Engineer: The target is a bacterial polymerase beta nucleotidyltransferase domain-containing protein: MKADEVISRVADLCREHGAKKVILYGSRAKGTAGERSDIDIAVSGGADFDELLEKVEELPTLYSVDLLNMDTCRNDLLMEDIKQYGREI

The starting nanobody, numbered sequentially along its chain, is: EVQLVESGGGVVQPGGSLRLSCAASGFTISKHKMYWYRQAAGIERELIASITPLGDTAYVDSVKGRFTISRDNSENTMYLQMNSLRAEDTGLYYCATKIYYYSHGELVWGQGTLVTVSS

Computed backbone of the complex, before any changes:
Amino acid sequence: MKADEVISRVADLCREHGAKKVILYGSRAKGTAGERSDIDIAVSGGADFDELLEKVEELPTLYSVDLLNMDTCRNDLLMEDIKQYGREI
Amino acid sequence: EVQLVESGGGVVQPGGSLRLSCAASGFTISKHKMYWYRQAAGIERELIASITPLGDTAYVDSVKGRFTISRDNSENTMYLQMNSLRAEDTGLYYCATKIYYYSHGELVWGQGTLVTVSS
């Protein structure tokens, strides 16, 4: 399964579990990612985050998927980076 | 406190085998996707294998068919069976998992175990 397919599958899971926004961030959003780079995805809008994590953990992919709940995140610098460079998907 | 400790590394000849272990403490691995990474000198750490909580596995092409990731939830331990080792498999091997704290996950790593394949 290629990175784009994993990203699409995770985005679908996010929406199924209540996310109103799904944002790709990190190196893949900035265009600096290598083939093996992690997949960084942020969600907002009241997602059922615990259930979402459980479903994402069962994806049989070699990619490491980092999920961030923007609704509860307290890292202002990270939130500004996502706002500036994140790509809604 | 969450900890991962790798063991089982060593020096082997090409074509040889090693079994790496990853002992976890401070959490139970049963609900966690577990990963093996490796790092050769001068190269970034790369993900080579993963195993889901339900036991589904994935491998990079360079190790597929030679390496087998497995888990023993009753021993709270993950393994990497490495067969048909090659010189390019030399490197520091890390196990990893994600621990989630409310809004985000943090990747937790072991200290690594060294595998050297040379004649």

Analyst: Every structure and effect on binding here comes from computation, not experiment.

Engineer: Any binding penalty from mutating the binder's threonine 52 to glycine and histidine 104 to asparagine?

Analyst: Yes, a predicted penalty, with no reliable pose. In the binder's CDR2, Thr52 hydrogen-bonds to target Glu58 and rests against Pro60, while binder His104 only grazes the target. Losing the threonine side chain is the likelier cause, though neither mutation is isolated.

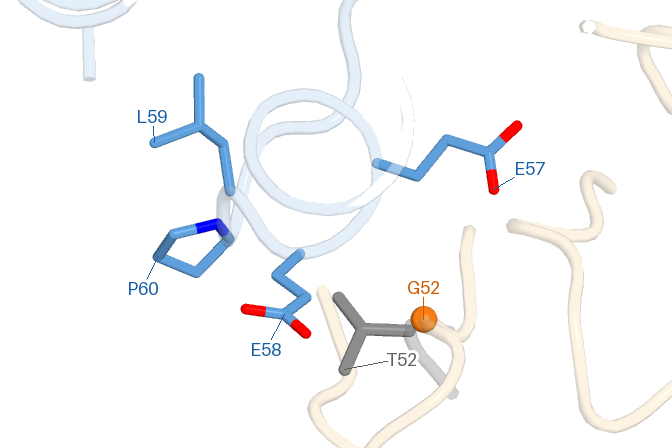
Binder threonine 52 to glycine, with the old side chain gray, the new residue orange, and target residues including Glu58 and Pro60 blue. Only one of the repeated predictions is pictured each time, with dashes for its possible hydrogen bonds; the text follows the consensus of the predictions, so the two can differ.

Engineer: Could leucine 54 to tyrosine with alanine 58 to lysine boost the binder's affinity?

Analyst: No, predicted binding falls, and the placement becomes uncertain. Binder Leu54 lies against target Glu58, and binder Ala58 against target Thr61 and Leu62. A long, charged lysine may suit that partly nonpolar patch poorly.

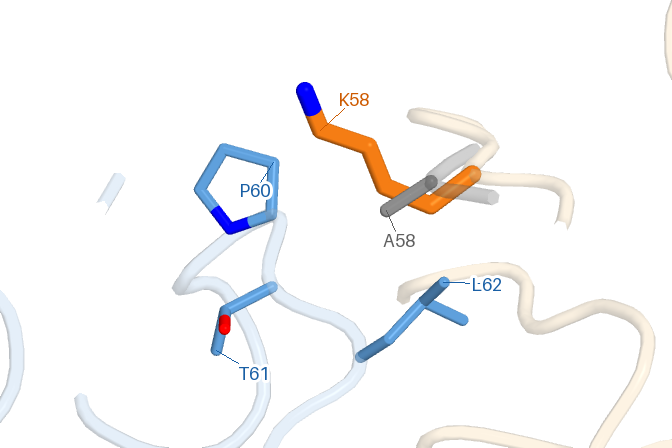
Binder alanine 58 to lysine, beside target Pro60, Thr61 and Leu62.

Engineer: Is lysine 33 to tyrosine neutral as far as binding goes?

Analyst: No, it's predicted to be detrimental. Lys33, in the binder's CDR1, hydrogen-bonds to the target backbone at Leu59 and Thr61. Tyrosine gives no dependable pose, perhaps because a rigid ring cannot follow the flexible lysine's path.

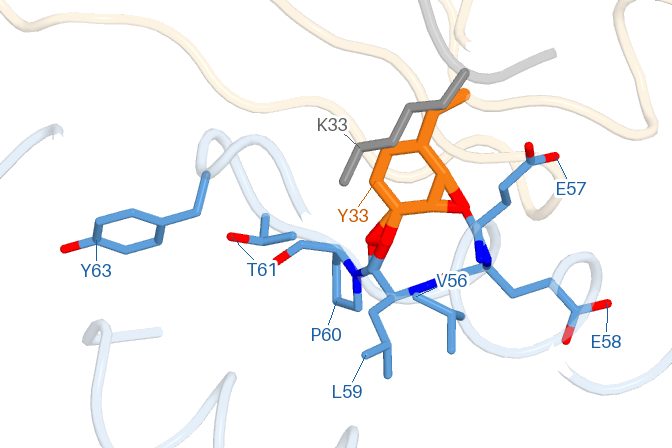
Binder lysine 33 to tyrosine, near target Glu57, Leu59 and Thr61.

Engineer: Any penalty from threonine 52 to isoleucine plus proline 53 to histidine?

Analyst: Yes, modelled binding weakens. Both original binder residues lean on target Glu58. Isoleucine keeps threonine's branching but lacks its hydroxyl, which may matter, although no trustworthy complex emerges to show it.

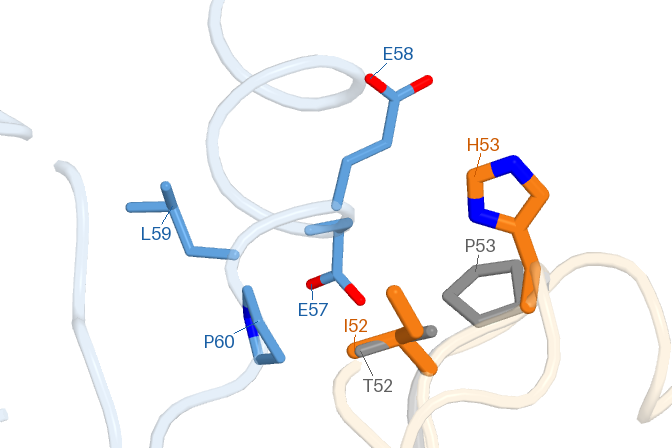
Binder threonine 52 to isoleucine and proline 53 to histidine, near target Glu58 and Pro60.

Engineer: Could tyrosine 35 to arginine with leucine 54 to valine strengthen binding?

Analyst: No, binding is expected to stay about level, so neither is kept. Binder Arg35 forms a salt bridge to target Glu57 where tyrosine has no steady contact, and binder Val54 still touches target Glu58. The contacts don't explain why the new bridge brings no net gain.

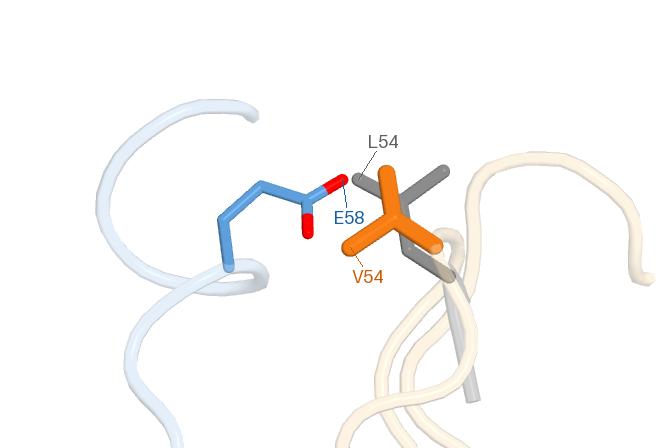
Binder leucine 54 to valine, beside target Glu58.

Engineer: Is lysine 31 to aspartate with serine 103 to lysine a neutral change?

Analyst: No, it's computed to be harmful, leaving no clear pose. Ser103, in the binder's CDR3, pairs backbones with target Asn69 and nestles against Thr72 and Cys73, where lysine might be crowded. Binder Asp31 could also repel nearby target Glu57.

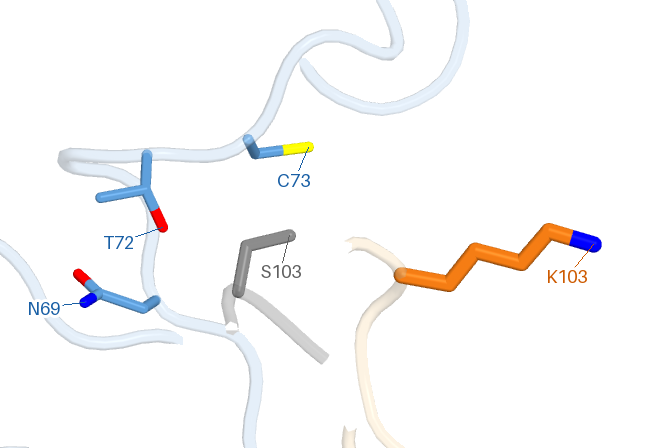
Binder serine 103 to lysine, laid onto the parent's pose near target Asn69, Thr72 and Cys73.

Engineer: Any binding penalty from tyrosine 100 to histidine?

Analyst: Yes, the prediction shows one. Binder Tyr100 sits against Leu53 on a target helix. Histidine yields no convincing placement, plausibly because its smaller, more polar ring covers that leucine less well.

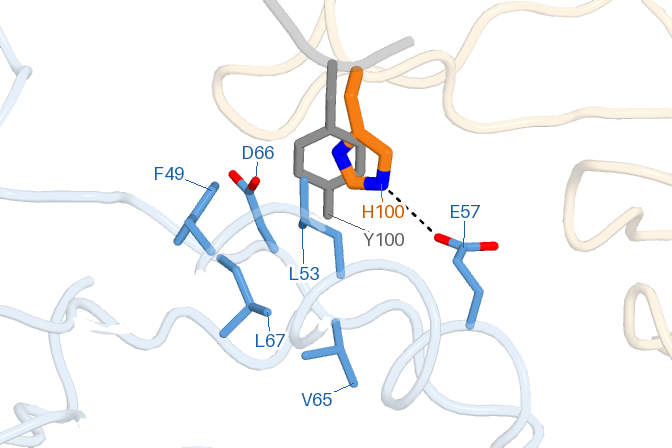
Binder tyrosine 100 to histidine, near target Phe49, Leu53 and Leu67.

Engineer: Could alanine 58 to valine boost affinity?

Analyst: Yes, it boosts predicted binding, and this design becomes the parent sequence. Binder Val58 touches target Pro60 and Leu62, where alanine touches Thr61 and Leu62. A little more hydrocarbon probably fills this loop surface better. Elsewhere, binder Tyr100 gains a hydrogen bond to the backbone of target Leu67.

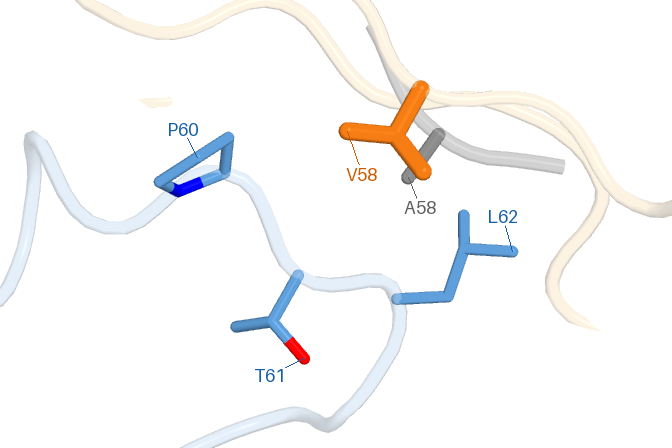
Binder alanine 58 to valine, beside target Pro60, Thr61 and Leu62.

Engineer: Is proline 53 to lysine with tyrosine 100 to alanine neutral?

Analyst: No, it's predicted to be severely detrimental, with no credible pose. In this parent, binder Tyr100 covers target Phe49, Leu53 and Leu67, and binder Pro53 meets target Glu57 and Glu58. Alanine presumably leaves the hydrophobic patch bare, while losing proline may loosen CDR2.

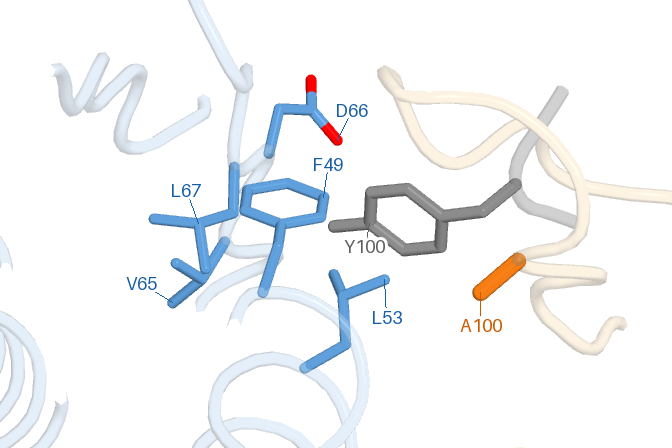
Binder tyrosine 100 to alanine, near target Phe49, Leu53 and Leu67.

Engineer: Any penalty from tyrosine 100 to histidine in this parent sequence?

Analyst: Yes, a large computed penalty, and again no settled pose. Histidine probably cannot both cover the patch and reach the backbone of target Leu67. As a lone mutation, it ties the loss to binder position 100.

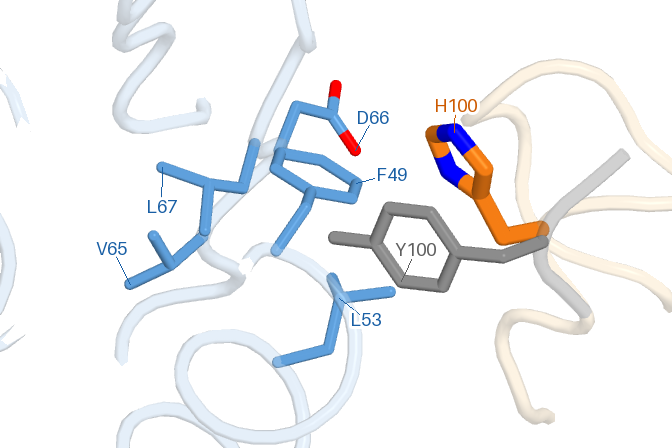
Binder tyrosine 100 to histidine, with target Phe49, Leu53, Asp66 and Leu67.

Engineer: Could threonine 52 to phenylalanine with glycine 105 to valine improve binding?

Analyst: No, predicted binding drops sharply. Phenylalanine cannot supply binder Thr52's hydrogen bond to target Glu58, and valine adds bulk where binder Gly105 skims target Leu67. Without a reliable structure, either could be responsible.

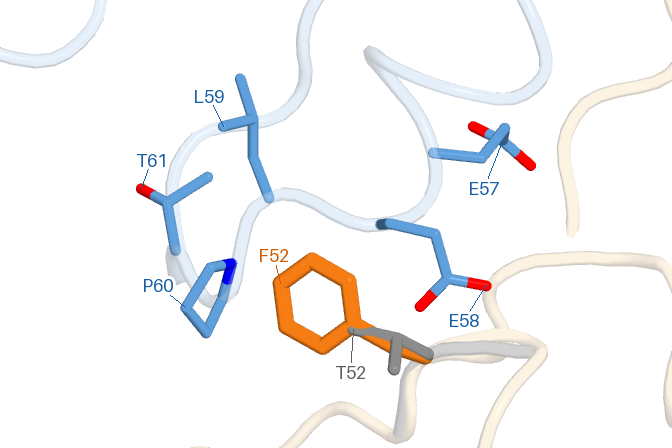
Binder threonine 52 to phenylalanine, laid onto the parent's pose near target Glu58 and Pro60.

Engineer: Is leucine 54 to lysine with lysine 98 to arginine neutral?

Analyst: No, it's predicted to be beneficial, and both join the parent sequence. Binder Arg98 keeps lysine's links to target Ser64, Val65 and Asp66, adding a salt bridge to Asp38 and packing against Val65 and Asp66. Its broad charged group seems suited to spanning two aspartates. Binder Lys54 keeps leucine's contacts with target Glu58, but its charge may help on this acidic surface, so neither mutation gets sole credit. Binder Lys31, Lys33 and Tyr35 also gain contacts with target Glu54, Thr61 and Ser64, respectively.

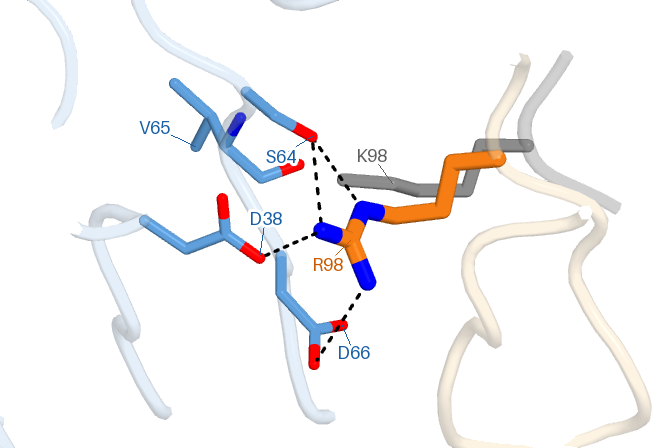
Binder lysine 98 to arginine, with target Asp38, Ser64, Val65 and Asp66.

Engineer: Any penalty from tyrosine 59 to proline and serine 103 to arginine?

Analyst: Yes, a modelled penalty. Binder Arg103 gains a salt bridge to target Asp50 but loses serine's backbone pairing with target Asn69 and its contact with Cys73, apparently a poor trade. Binder position 59 only brushes target Leu62 either way, though proline could strain the backbone.

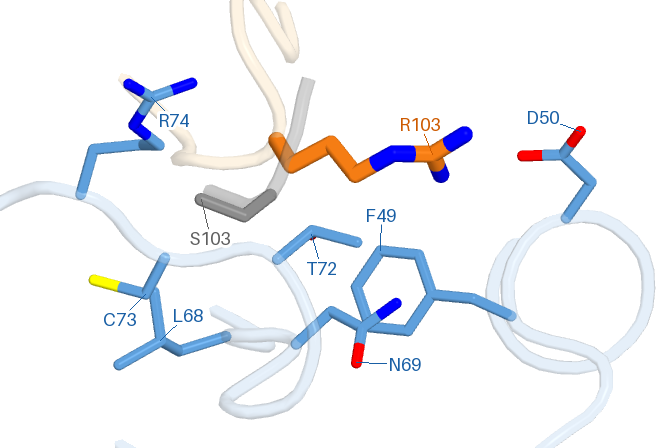
Binder serine 103 to arginine, near target Asp50, Asn69, Thr72 and Cys73.

Engineer: Could lysine 33 to methionine with tyrosine 100 to tryptophan boost affinity?

Analyst: Yes, predicted binding improves, and both enter the parent sequence. Binder Trp100 still covers target Leu53 and Leu67, giving up Phe49 and the Leu67 hydrogen bond for contact with Asp66 and Glu57, including a hydrogen bond to the latter. Binder Met33 loses lysine's side-chain hydrogen bonds, but keeps the backbone bond to target Glu57 and lies against Glu57 and Thr61. Better packing may outweigh the losses, though the two contributions can't be separated.

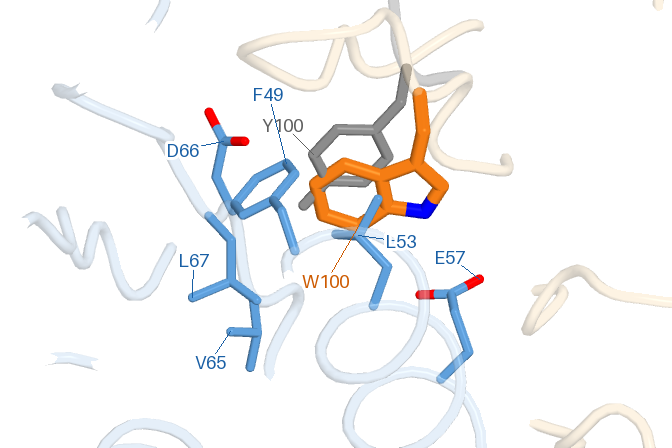
Binder tyrosine 100 to tryptophan, with target Leu53, Glu57, Asp66 and Leu67.

Engineer: Is lysine 31 to asparagine with arginine 98 to aspartate neutral?

Analyst: No, it's computed to be very harmful, with no dependable placement. Binder Lys31 is peripheral in this parent, whereas binder Arg98 bridges target Asp38 and Asp66. An aspartate there would probably turn attraction into repulsion.

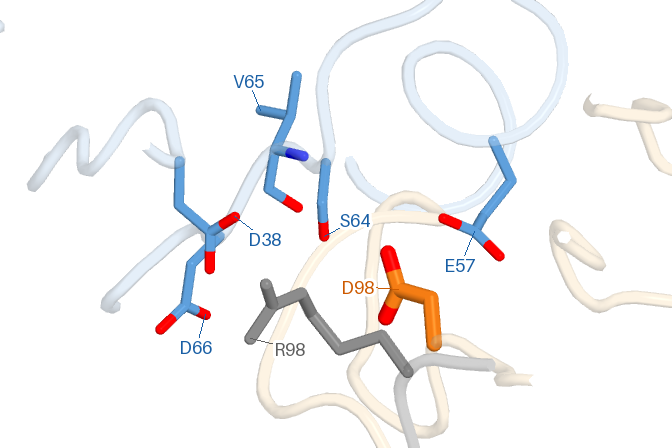
Binder arginine 98 to aspartate, laid onto the parent's pose near target Asp38 and Asp66.

Engineer: Any penalty from methionine 33 to valine plus tyrosine 102 to tryptophan?

Analyst: Yes, binding is expected to weaken. Binder Val33 still touches target Glu57 but loses the backbone hydrogen bond and the contact with target Thr61, perhaps because it is short and branched. Binder position 102 stays at the fringe with either ring.

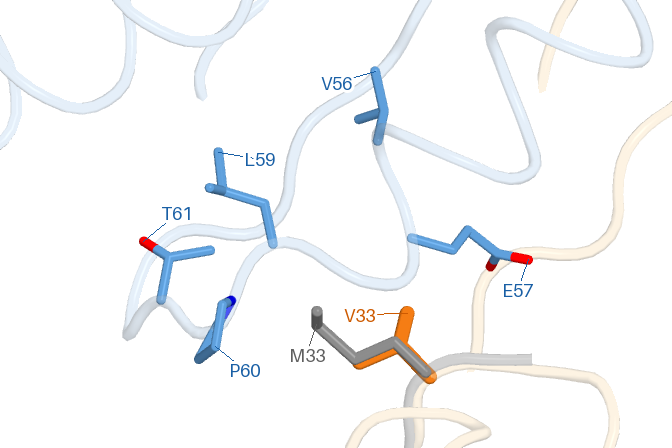
Binder methionine 33 to valine, near target Glu57 and Thr61.

Engineer: Could histidine 32 to tyrosine with threonine 52 to arginine strengthen binding?

Analyst: No, modelled binding falls steeply, and the pose is unresolved. Binder His32 hardly reaches target Glu57. Arginine would complement target Glu58 in charge, but may be too large for binder Thr52's place against target Pro60.

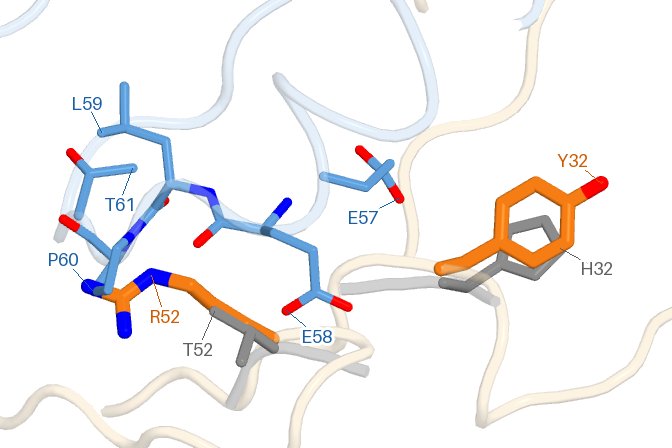
Binder threonine 52 to arginine and histidine 32 to tyrosine, laid onto the parent's pose near target Glu57, Glu58 and Pro60.

Engineer: Is lysine 31 to serine with serine 50 to aspartate neutral?

Analyst: No, it's predicted to be strongly detrimental, with no convincing complex. Binder Ser50 hydrogen-bonds to the backbone of target Thr61, and aspartate lacks its donor hydroxyl. Both mutations also make the binder more negative, which this acidic face probably disfavors.

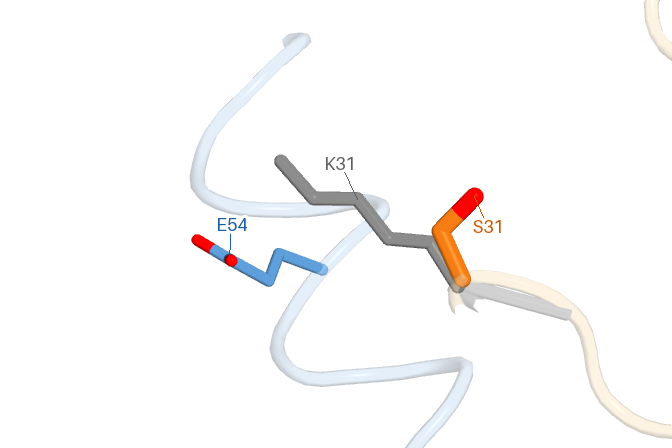
Binder lysine 31 to serine, laid onto the parent's pose near target Glu54.

Engineer: Any penalty from threonine 52 to asparagine with arginine 98 to lysine?

Analyst: Yes, a large predicted one, and the placement is uncertain. Binder Lys98 supports a pose in earlier designs, though without the bridge to target Asp38. That suggests asparagine adds to the damage by fitting target Glu58 and Pro60 less well than threonine.

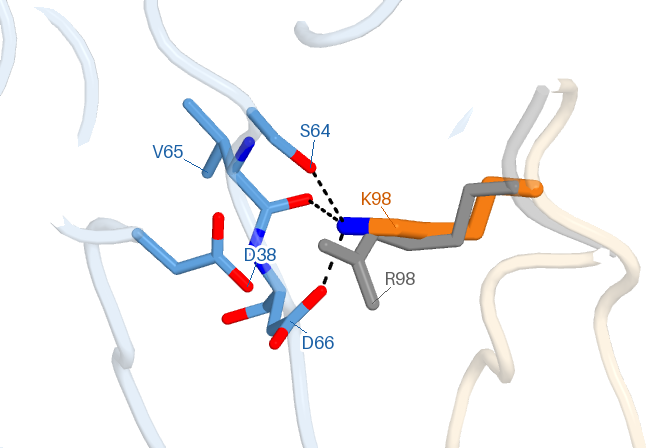
Binder arginine 98 to lysine, with target Asp38, Ser64, Val65 and Asp66.

Engineer: Which design ranks best overall?

Analyst: The one carrying lysine 33 to methionine, leucine 54 to lysine, alanine 58 to valine, lysine 98 to arginine and tyrosine 100 to tryptophan. It is predicted to bind far better than the start, with moderate confidence in its interface: EVQLVESGGGVVQPGGSLRLSCAASGFTISKHMMYWYRQAAGIERELIASITPKGDTVYVDSVKGRFTISRDNSENTMYLQMNSLRAEDTGLYYCATRIWYYSHGELVWGQGTLVTVSS

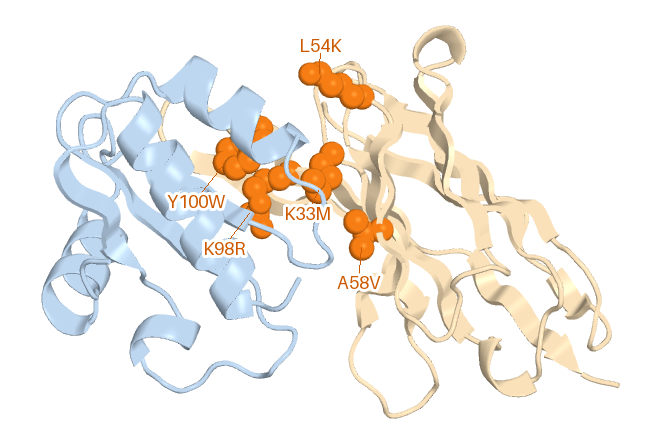
The whole complex, with the target pale blue, the binder pale orange and side chains that differ from the start as orange spheres.

Engineer: What does this target want from a binder?

Analyst: In the binder's CDR3, the predictions favor arginine at 98 for target Asp38 and Asp66, a large aromatic at 100 over target Leu53 and Leu67, and a small serine at 103 beside target Asn69.

Along the target stretch from Glu57 to Leu62, they favor a flexible, unbranched side chain at binder position 33, small hydroxyl residues at 50 and 52, and valine at 58, while 54 tolerates some variety. Only the preferences at 33, 58 and 100 have support from single mutations.

They disfavor shrinking the ring at 100 and, on the evidence of paired mutations, replacing binder Thr52, adding aspartates opposite this acidic surface, or trading backbone hydrogen bonds for a new salt bridge.